# Designing a minibinder for a bacterial STAS domain protein

The binder covers a surface with three parts: a helix face bearing serine and arginine, a neighboring helix and loop displaying two isoleucines and a lysine, and an acidic stretch flanked by hydrophobic side chains. This surface belongs to a STAS domain-containing protein from a Halobacteriovoraceae bacterium.

Target sequence: MDSSLEIVMIEQNDQVTYKLSGQIDEDADLDKMLSGAAQSRIVFDLADVTMINSCGIRDWIEFQKKINQETKIIYENCPQVIIEQMNIIKGFIREGGEISSFYAPYYNPATDEEIKILLTPEEVIEGKAPEKKDEQGRMLEFDEIELQYFNFLKK

The 65-residue helical starting binder: RQERRERRMLEQLAFNLDYVLNFGDEEDEERFIEAVEIFLEHMTSPESIEEARQMLEEILEARSQ

In silico complex, binder last:
């Protein structure tokens, strides 16, 4: 099997964490993660996912349906490429699943730099991006459309 | 900066359009259309606006076939 996705499994008591790195596409063997089916919690650490294509999205949705419906799923460190899918595609987040943290794009007008900042859902108040500053205390600007980027947080 | 933002919007829409056309159901189509409408409100370049509108036309054409 030729795959550009690496999966690292970390098992603890009643939880398993899968750290995914690389690309989710038609060659990714997502079903390898079904070995944790006896766990009450599965955490997907998505920080290092760099790309997902249409076939990958389809396979991701279908893979999650195979996980025991009683299992709690948590999506951790979701990169922007994943948040963008969560905002439009039904079923990308499995029903009852929880996003615990995600990256949001900010811009520093003082340095002309784009910066990804890790946020939690509770930092997003009334659909608004939280204020962030650089190391010199200079204000950063949120670099997406709030209504669209935070759509996955709406019930 | 605005030009970069519009390019990113178009890239995201193009990618999502591909999924919706190949695998999406009616709800995915509705969500895509809503996203395009939100992005159009934040575009200023006529070229960007036309490209986004063409994506909507592609969805509508697919439905009629």
């Amino acid at each position: 099997m030729d795959s550009s996705l690496e999966i690292v499994m970390i098992e603890q008591n009643d939880q398993v964490t899968y750290k995914l790195s690389g690309q989710i596409d038609e060659d990714a063997d997502l079903d390898k993660m079904l070995s944790g089916a006896a766990q009450s919690r599965i955490v997907f650490d998505l920080a290092d996912v760099t790309m997902i294509n249409s076939c990958g999205i389809r396979d991701w949705i279908e893979f999650q349906k195979k996980i025991n419906q009683e299992t709690k799923i948590i999506y951790e460190n979701c990169p922007q490429v994943i948040i963008e899918q969560m905002n439009i595609i039904k079923g990308f987040i499995r029903e009852g699943g929880e996003i615990s943290s995600f990256y949001a794009p900010y811009y520093n007008p003082a340095t002309d730099e784009e910066i990804k900042i890790l946020l939690t859902p509770e930092e997003v108040i009334e659909g608004k991006a939280p204020e962030k500053k650089d190391e010199q205390g200079r204000m950063l600007e949120f670099d997406e459309i709030e209504l669209q980027y935070f759509n996955f947080l709406k019930k | 900066r605005q030009e970069r933002r519009e390019r990113r919007m178009l890239e995201q829409l193009a990618f999502n359009l591909d999924y919706v056309l190949n695998f999406g159901d009616e709800e995915d189509e509705e969500r895509f259309i809503e996203a395009v409408e939100i992005f159009l409100e934040h575009m200023t370049s006529p070229e960007s606006i036309e490209e986004a509108r063409q994506m909507l036309e592609e969805i509508l054409e697919a439905r009629s076939q």

All structures and binding effects here are predicted by computation, not measured in a laboratory. Each mutant carries replacements in the binder and is compared with the current lead, initially the starting design.

## p.Arg8Gln + p.Tyr19Gln + p.Ile38Leu

Arg8 forms a salt bridge with target Glu144, Tyr19 rests against target Ser54, Ile57 and Ile89, and Ile38 touches target Leu147. What follows from replacing all three?

The mutant is predicted to bind worse. Gln8 has no steady partner and Gln19 no longer reaches Ile89, although Leu38 adds target Gln148. The lost salt bridge may contribute, but the effects cannot be separated.

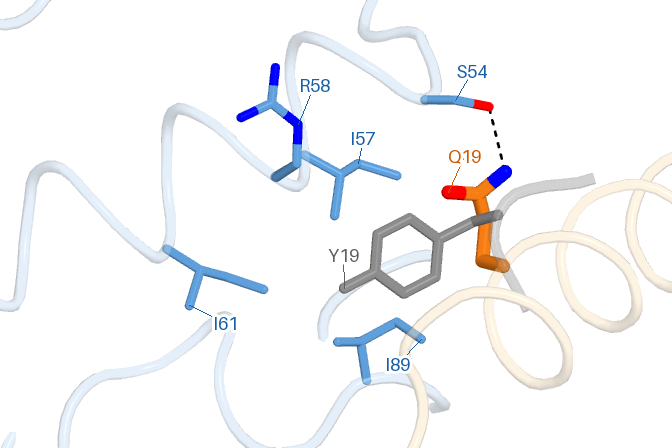
p.Tyr19Gln near target Ser54, Ile57 and Ile89, with the old side chain gray, the new one orange and target residues blue. Here and below, any dashes link polar atoms that lie close in one sampled model; some don't hold up in repeat predictions, and the text doesn't count them.

## p.Tyr19Asp

Besides its packing, Tyr19 makes a backbone hydrogen bond to target Ser54. How does a short, acidic residue compare?

Predicted affinity is about the same, and the starting design stays. Asp19 hydrogen-bonds to Ser54 but leaves both isoleucines. Binder Phe23 picks up target Ile57, perhaps compensating for the missing ring.

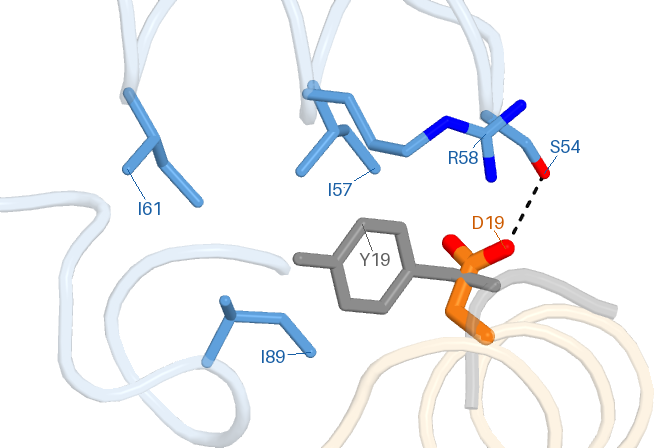
p.Tyr19Asp near target Ser54, Ile57 and Ile89.

## p.Arg1His + p.Asn16Gln + p.His42Phe

Arg1 touches target Tyr107 and pairs with its Glu141 and Asp143. Asn16 contacts target Gln85 and Ile88, and His42 meets target Ile145. What do these replacements do?

Together they are expected to enhance affinity, and this mutant becomes the current lead. His1 keeps Tyr107 and hydrogen-bonds to target Glu114 and Asp143. The longer Gln16 reaches the backbone of target Glu84, while Phe42 offers Ile145 a nonpolar ring. Any of the three could be responsible.

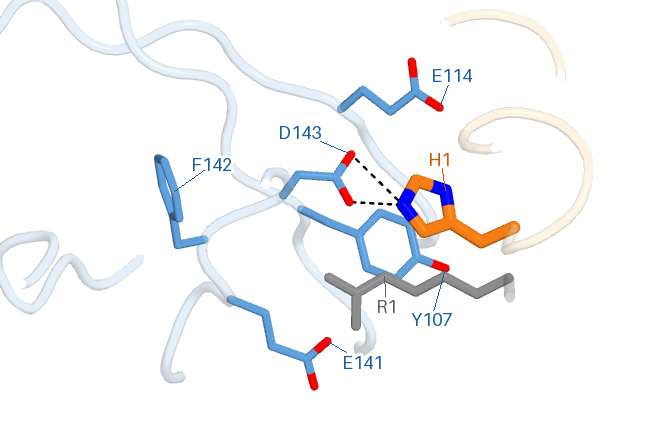
p.Arg1His among target Tyr107, Glu114, Glu141 and Asp143.

## p.Met9Lys + p.Val20Ile + p.Phe32Trp

Met9 lies against target Ile145, while Val20 and Phe32 only graze target Ile89 and Ile88. What do added charge and bulk bring?

Predicted binding hardly changes, so the lead stands. Ile20 and Trp32 now pack against those isoleucines, and Lys9 trades Ile145 for a salt bridge with target Glu144. Binder Arg4 and Arg8 each lose a salt bridge, possibly offsetting the gains.

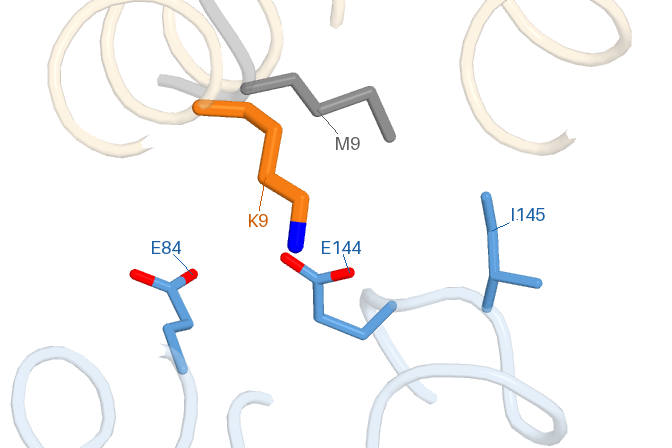
p.Met9Lys near target Glu144 and Ile145.

## p.Gln12Asp + p.Val20Thr + p.Ile38Ser

Gln12 touches target Glu84, Val20 brushes target Ile89, and Ile38 sits against target Ile145 and Leu147. How do small polar residues fare here?

This is expected to be a much weaker binder. Asp12 puts negative charge beside Glu84, Thr20 has no steady contact, and Ser38 gives up both hydrophobic partners while hydrogen-bonding to target Gln148. Repulsion and lost packing plausibly combine.

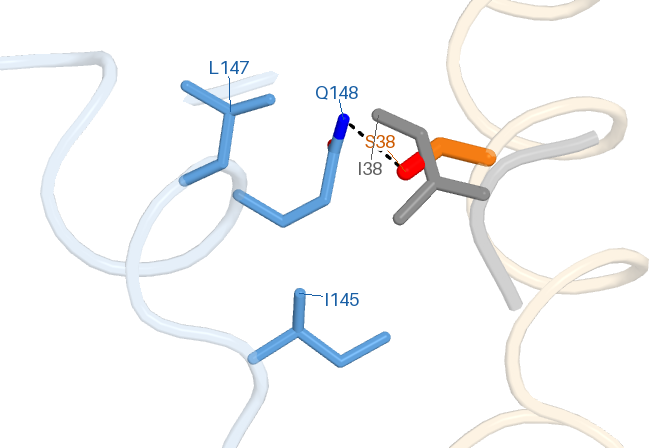
p.Ile38Ser near target Ile145, Leu147 and Gln148.

## p.His1Arg + p.Gln16Met + p.Phe42His

His1 hydrogen-bonds to target Glu114 and Asp143, Gln16 does so to target Glu84 and Gln85, and Phe42 covers target Ile145. What happens with two starting residues restored and methionine at 16?

The combination is expected to reduce affinity. Arg1 regains its salt bridges but leaves Glu114, and His42 still touches Ile145. Met16 packs against target Gln85, Ile88 and Ile89 without glutamine's hydrogen bonds, one possible cost.

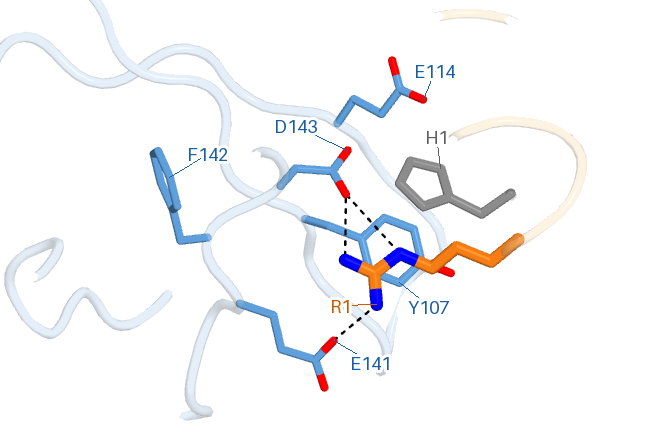
p.His1Arg among target Tyr107, Glu114, Glu141 and Asp143.

## p.Asp28Thr

Asp28, in the binder's second helix, hydrogen-bonds to the backbone of target Lys90. What does threonine change?

The mutant is predicted to bind better and takes over as the current lead. Thr28 keeps the hydrogen bond and adds packing against target Ile88 and Ile89, while binder Asp25 gains contact with Lys90. A hydroxyl paired with a methyl group probably suits this spot, where polar backbone adjoins hydrophobic side chains.

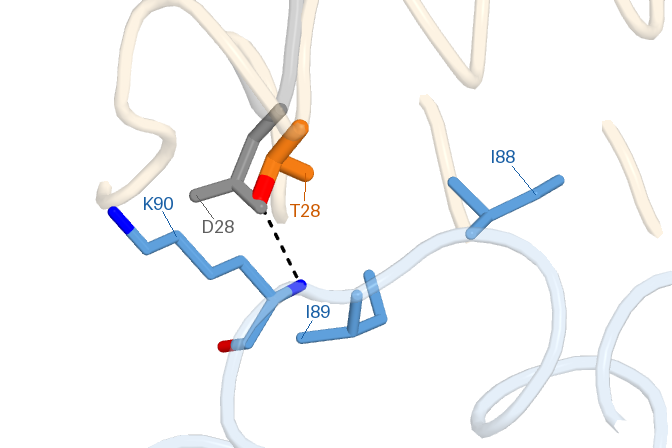
p.Asp28Thr beside target Ile88, Ile89 and Lys90.

## p.His1Arg + p.Tyr19Phe + p.Thr28Asn

His1 contacts target Tyr107, Glu114 and Asp143; Tyr19 contacts target Ser54, Ile57 and Ile89; and Thr28 spans target Ile88 to Lys90. Where do these replacements leave binding?

They are expected to reduce affinity sharply. Phe19 keeps tyrosine's contacts and adds target Arg58, so suspicion falls elsewhere. Arg1 leaves Glu114, and Asn28 retains the backbone hydrogen bond but loses both isoleucines.

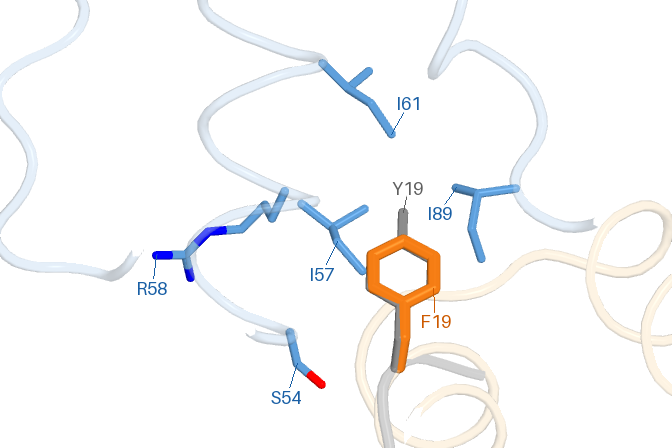
p.Tyr19Phe near target Ser54, Ile57, Arg58 and Ile89.

## p.Gln16Ile + p.Phe23Arg + p.Ile38Arg

Gln16 hydrogen-bonds to target Glu84 and Gln85, Phe23 leans on target Ser54 and Arg58, and Ile38 meets target Ile145 and Leu147. How do isoleucine and two arginines compare?

A weaker binder is expected. Ile16 touches target Ile88 but loses the hydrogen bonds. Arg23 sits near Arg58, and Arg38 near target Lys154, so repulsion may outweigh Arg38's new hydrogen bond to target Gln148.

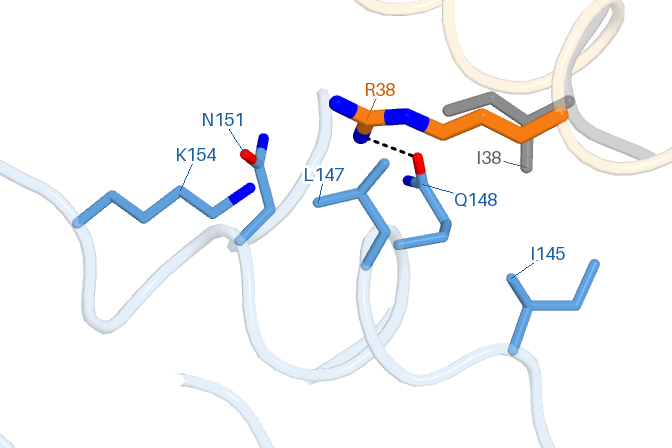
p.Ile38Arg near target Ile145, Leu147, Gln148 and Lys154.

## p.Arg8Lys + p.Phe39His + p.Phe42Val

Arg8 pairs with target Glu114 and Asp143. Both phenylalanines touch target Ile145, and Phe39 also reaches target Gln148. What is the effect of smaller side chains?

Predicted affinity stays roughly level, leaving the lead unchanged. Lys8 keeps the Glu114 salt bridge, and His39 and Val42 still touch Ile145. Preserving these contacts may be enough.

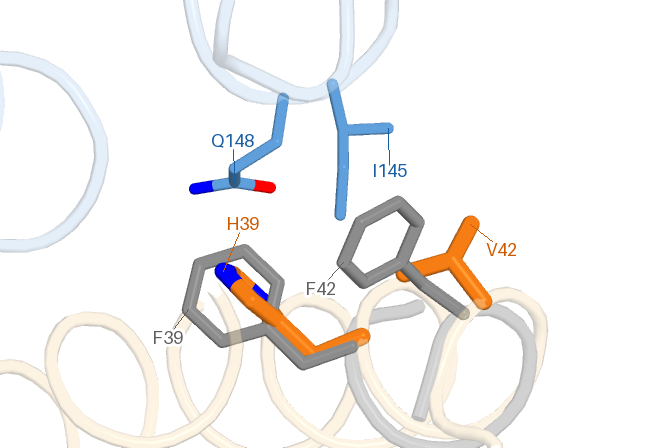
p.Phe39His + p.Phe42Val near target Ile145 and Gln148.

## p.Arg5His + p.Arg8Tyr + p.Tyr19Ser

Arg5 and Arg8 both pair with target Asp143, Arg8 also with target Glu114, and Tyr19 covers target Ser54, Ile57 and Ile89. What results from exchanging them?

The mutant is predicted to bind far worse. His5, Tyr8 and Ser19 hydrogen-bond to the target's Asp143 backbone, Glu84 and Ser54, respectively, but the arginine salt bridges vanish. Since p.Tyr19Asp also shed the ring with little effect, lost positive charge is the likelier cause.

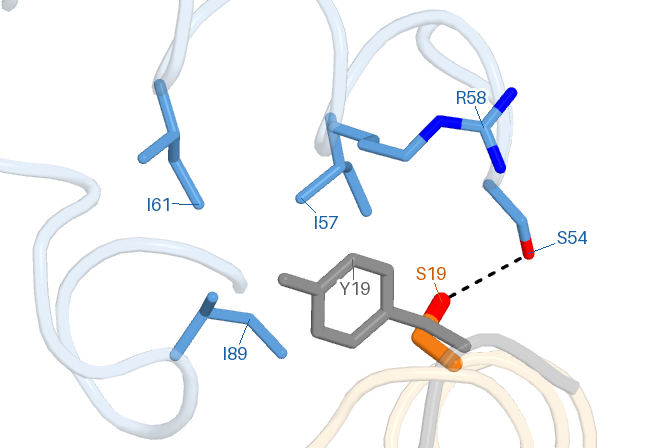
p.Tyr19Ser near target Ser54, Ile57 and Ile89.

## p.His1Arg + p.Gln2Arg + p.Thr28Asn

His1 lies against target Tyr107, Glu114 and Asp143, Gln2 has no steady partner, and Thr28 contacts target Ile88, Ile89 and Lys90. What does this combination do?

A large drop in affinity is expected. Arg2 finds no partner either, Arg1 leaves Glu114, and Asn28 abandons the isoleucines. With Tyr19 intact this time, the replacements at 1 and 28 look more significant.

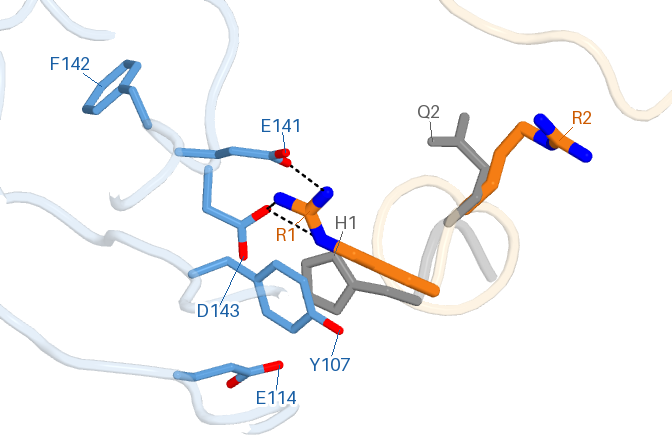
p.His1Arg + p.Gln2Arg near target Tyr107, Glu114, Glu141 and Asp143.

## p.His1Arg + p.Gln16Asp + p.Phe42His

His1 hydrogen-bonds to target Asp143, Gln16 to target Glu84 and Gln85, and Phe42 touches target Ile145. How does replacing them play out with Thr28 in place?

This mutant is predicted to bind worse. Arg1 pairs with target Glu141 and Asp143, and His42 keeps Ile145, but Asp16 only skims target Gln85 and Ile88. The lost hydrogen bonds at 16 may again contribute.

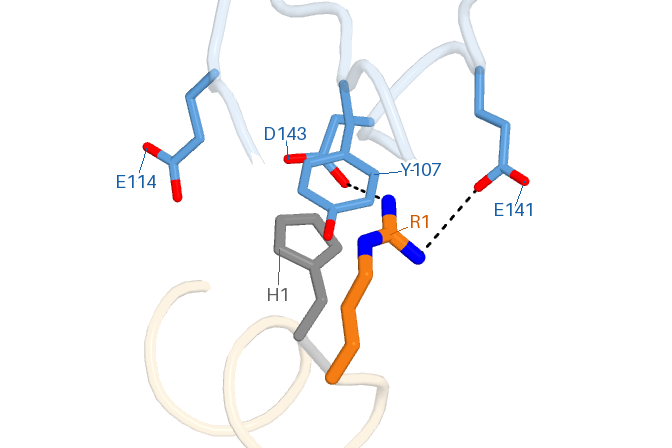
p.His1Arg among target Tyr107, Glu114, Glu141 and Asp143.

## p.Glu37Gln

Glu37, in the second helix, has no steady target contact. Does its charge matter?

Predicted affinity is essentially unchanged, and the lead stays. Gln37 has no partner either, which probably explains the tolerance.

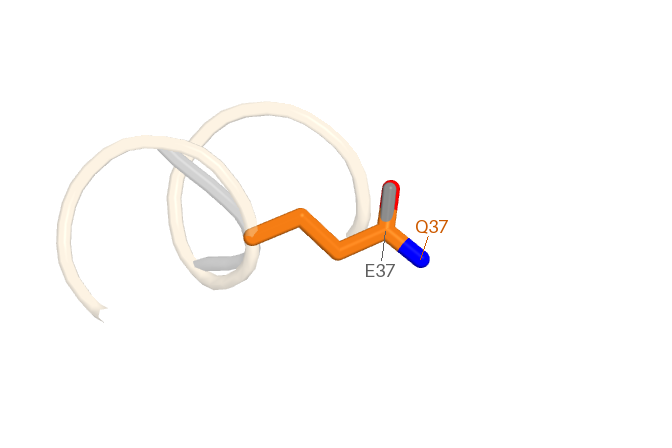
p.Glu37Gln, with no target residue close enough to draw.

## p.Phe32Tyr

Phe32 makes only glancing contact with target Ile88. What does an added hydroxyl do?

The mutant is expected to bind about as well, and is not carried forward. Tyr32 remains just as peripheral, apparently giving the hydroxyl little to do.

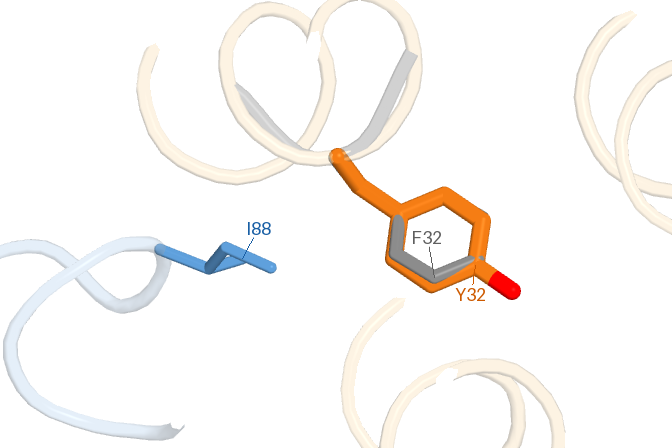
p.Phe32Tyr near target Ile88.

## p.Glu41Asn

Glu41, late in the second helix, lacks a steady target partner. How does a shorter, neutral side chain compare?

No appreciable change in affinity is predicted, so Glu41 remains. Asn41 also makes no steady contact, suggesting that this position contributes little.

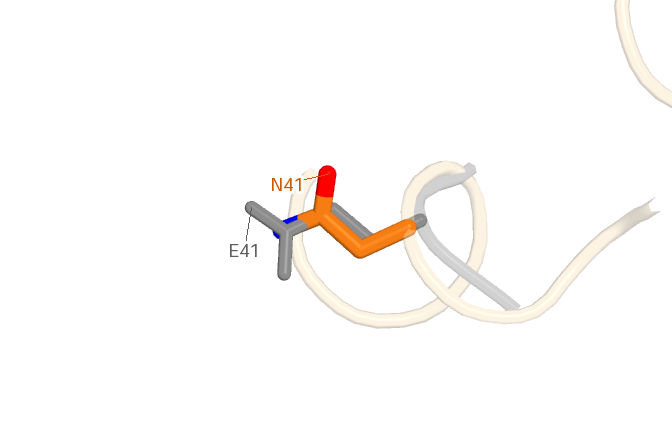
p.Glu41Asn, with no target residue close enough to draw.

## p.His1Arg + p.Thr28Asn + p.Glu61Arg

His1 meets target Tyr107, Glu114 and Asp143, Thr28 meets target Ile88, Ile89 and Lys90, and Glu61, in the third helix, has no steady partner. What follows?

The result is expected to be a far weaker binder. Arg61 stays clear of the target, while Arg1 and Asn28 repeat their earlier contact losses. All three mutants sharing that pair fall steeply, implicating it without isolating either member.

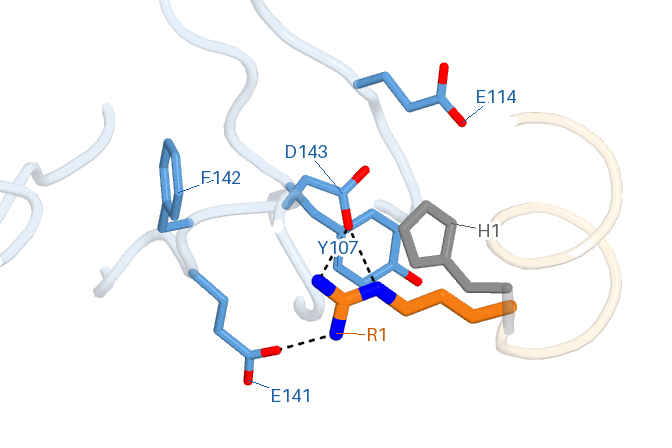
p.His1Arg among target Tyr107, Glu114, Glu141 and Asp143.

## p.Arg31Pro

Arg31 rests on target Ile88 from within the second helix. What does proline do here?

It is expected to reduce affinity. Pro31 still touches Ile88, but binder Thr28 loses both that residue and its hydrogen bond to target Lys90. Proline lacks a backbone NH and may distort the turn that positions Thr28.

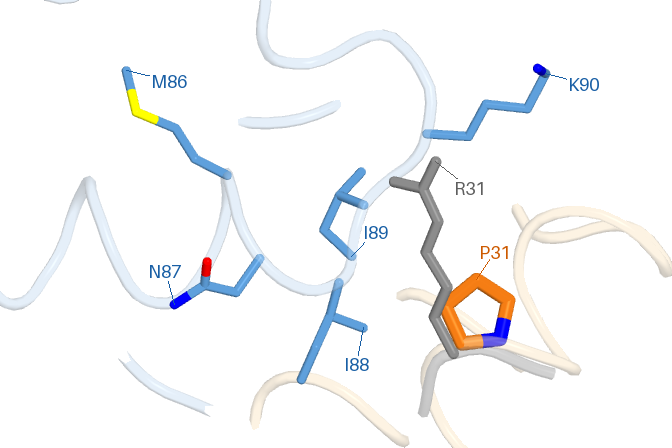
p.Arg31Pro near target Ile88, Ile89 and Lys90.

## p.Gln16His + p.Thr28Lys + p.Phe42Tyr

Gln16 hydrogen-bonds to target Glu84 and Gln85, Thr28 sits against target Ile88, Ile89 and Lys90, and Phe42 touches target Ile145. How do larger residues fare?

Much worse binding is predicted. His16 keeps only the Gln85 hydrogen bond, and Tyr42 retains Ile145. Lys28 loses its hydrogen bond and scarcely meets the isoleucines, making it a likely contributor.

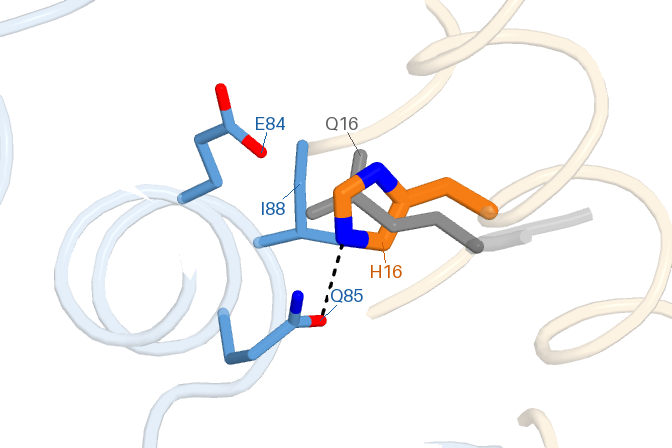
p.Gln16His near target Glu84, Gln85 and Ile88.

## What the predictions favor

The best design carries p.Arg1His + p.Asn16Gln + p.Asp28Thr + p.His42Phe. It has a confidently modelled interface and is predicted to bind far better than the start.

Final sequence: HQERRERRMLEQLAFQLDYVLNFGDEETEERFIEAVEIFLEFMTSPESIEEARQMLEEILEARSQ

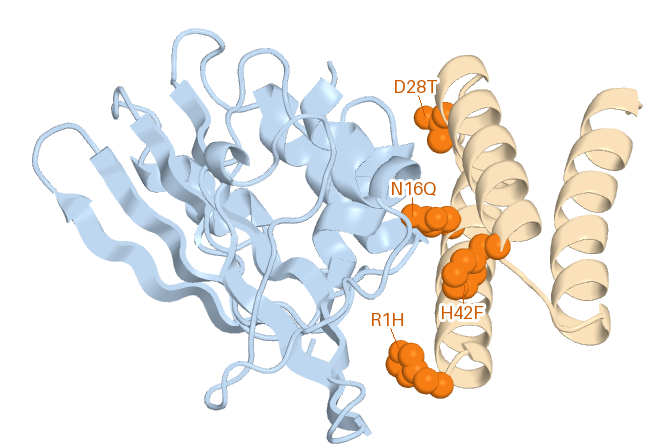
The final complex, with the target pale blue, the binder pale orange and side chains that differ from the start as orange spheres.

The predictions most clearly favor threonine at binder position 28, hydrogen-bonding to the target's Lys90 backbone while packing against its Ile88 and Ile89. They also favor His1 beside target Tyr107, Glu114 and Asp143, and Gln16 reaching target Glu84 and Gln85, although neither is tested alone.

Positive side chains at binder positions 4, 5 and 8 appear to suit the target's acidic residues, and hydrophobic packing from 38, 39 and 42 suits its Ile145 and Leu147, with some freedom at 39 and 42. Binder positions 19, 32, 37 and 41 each tolerate a single replacement.

The predictions argue against proline at binder position 31. From combined replacements, they also caution against asparagine or lysine at 28, removing the charges at 5 and 8, an acid beside target Glu84, and positive charge beside target Arg58 or Lys154.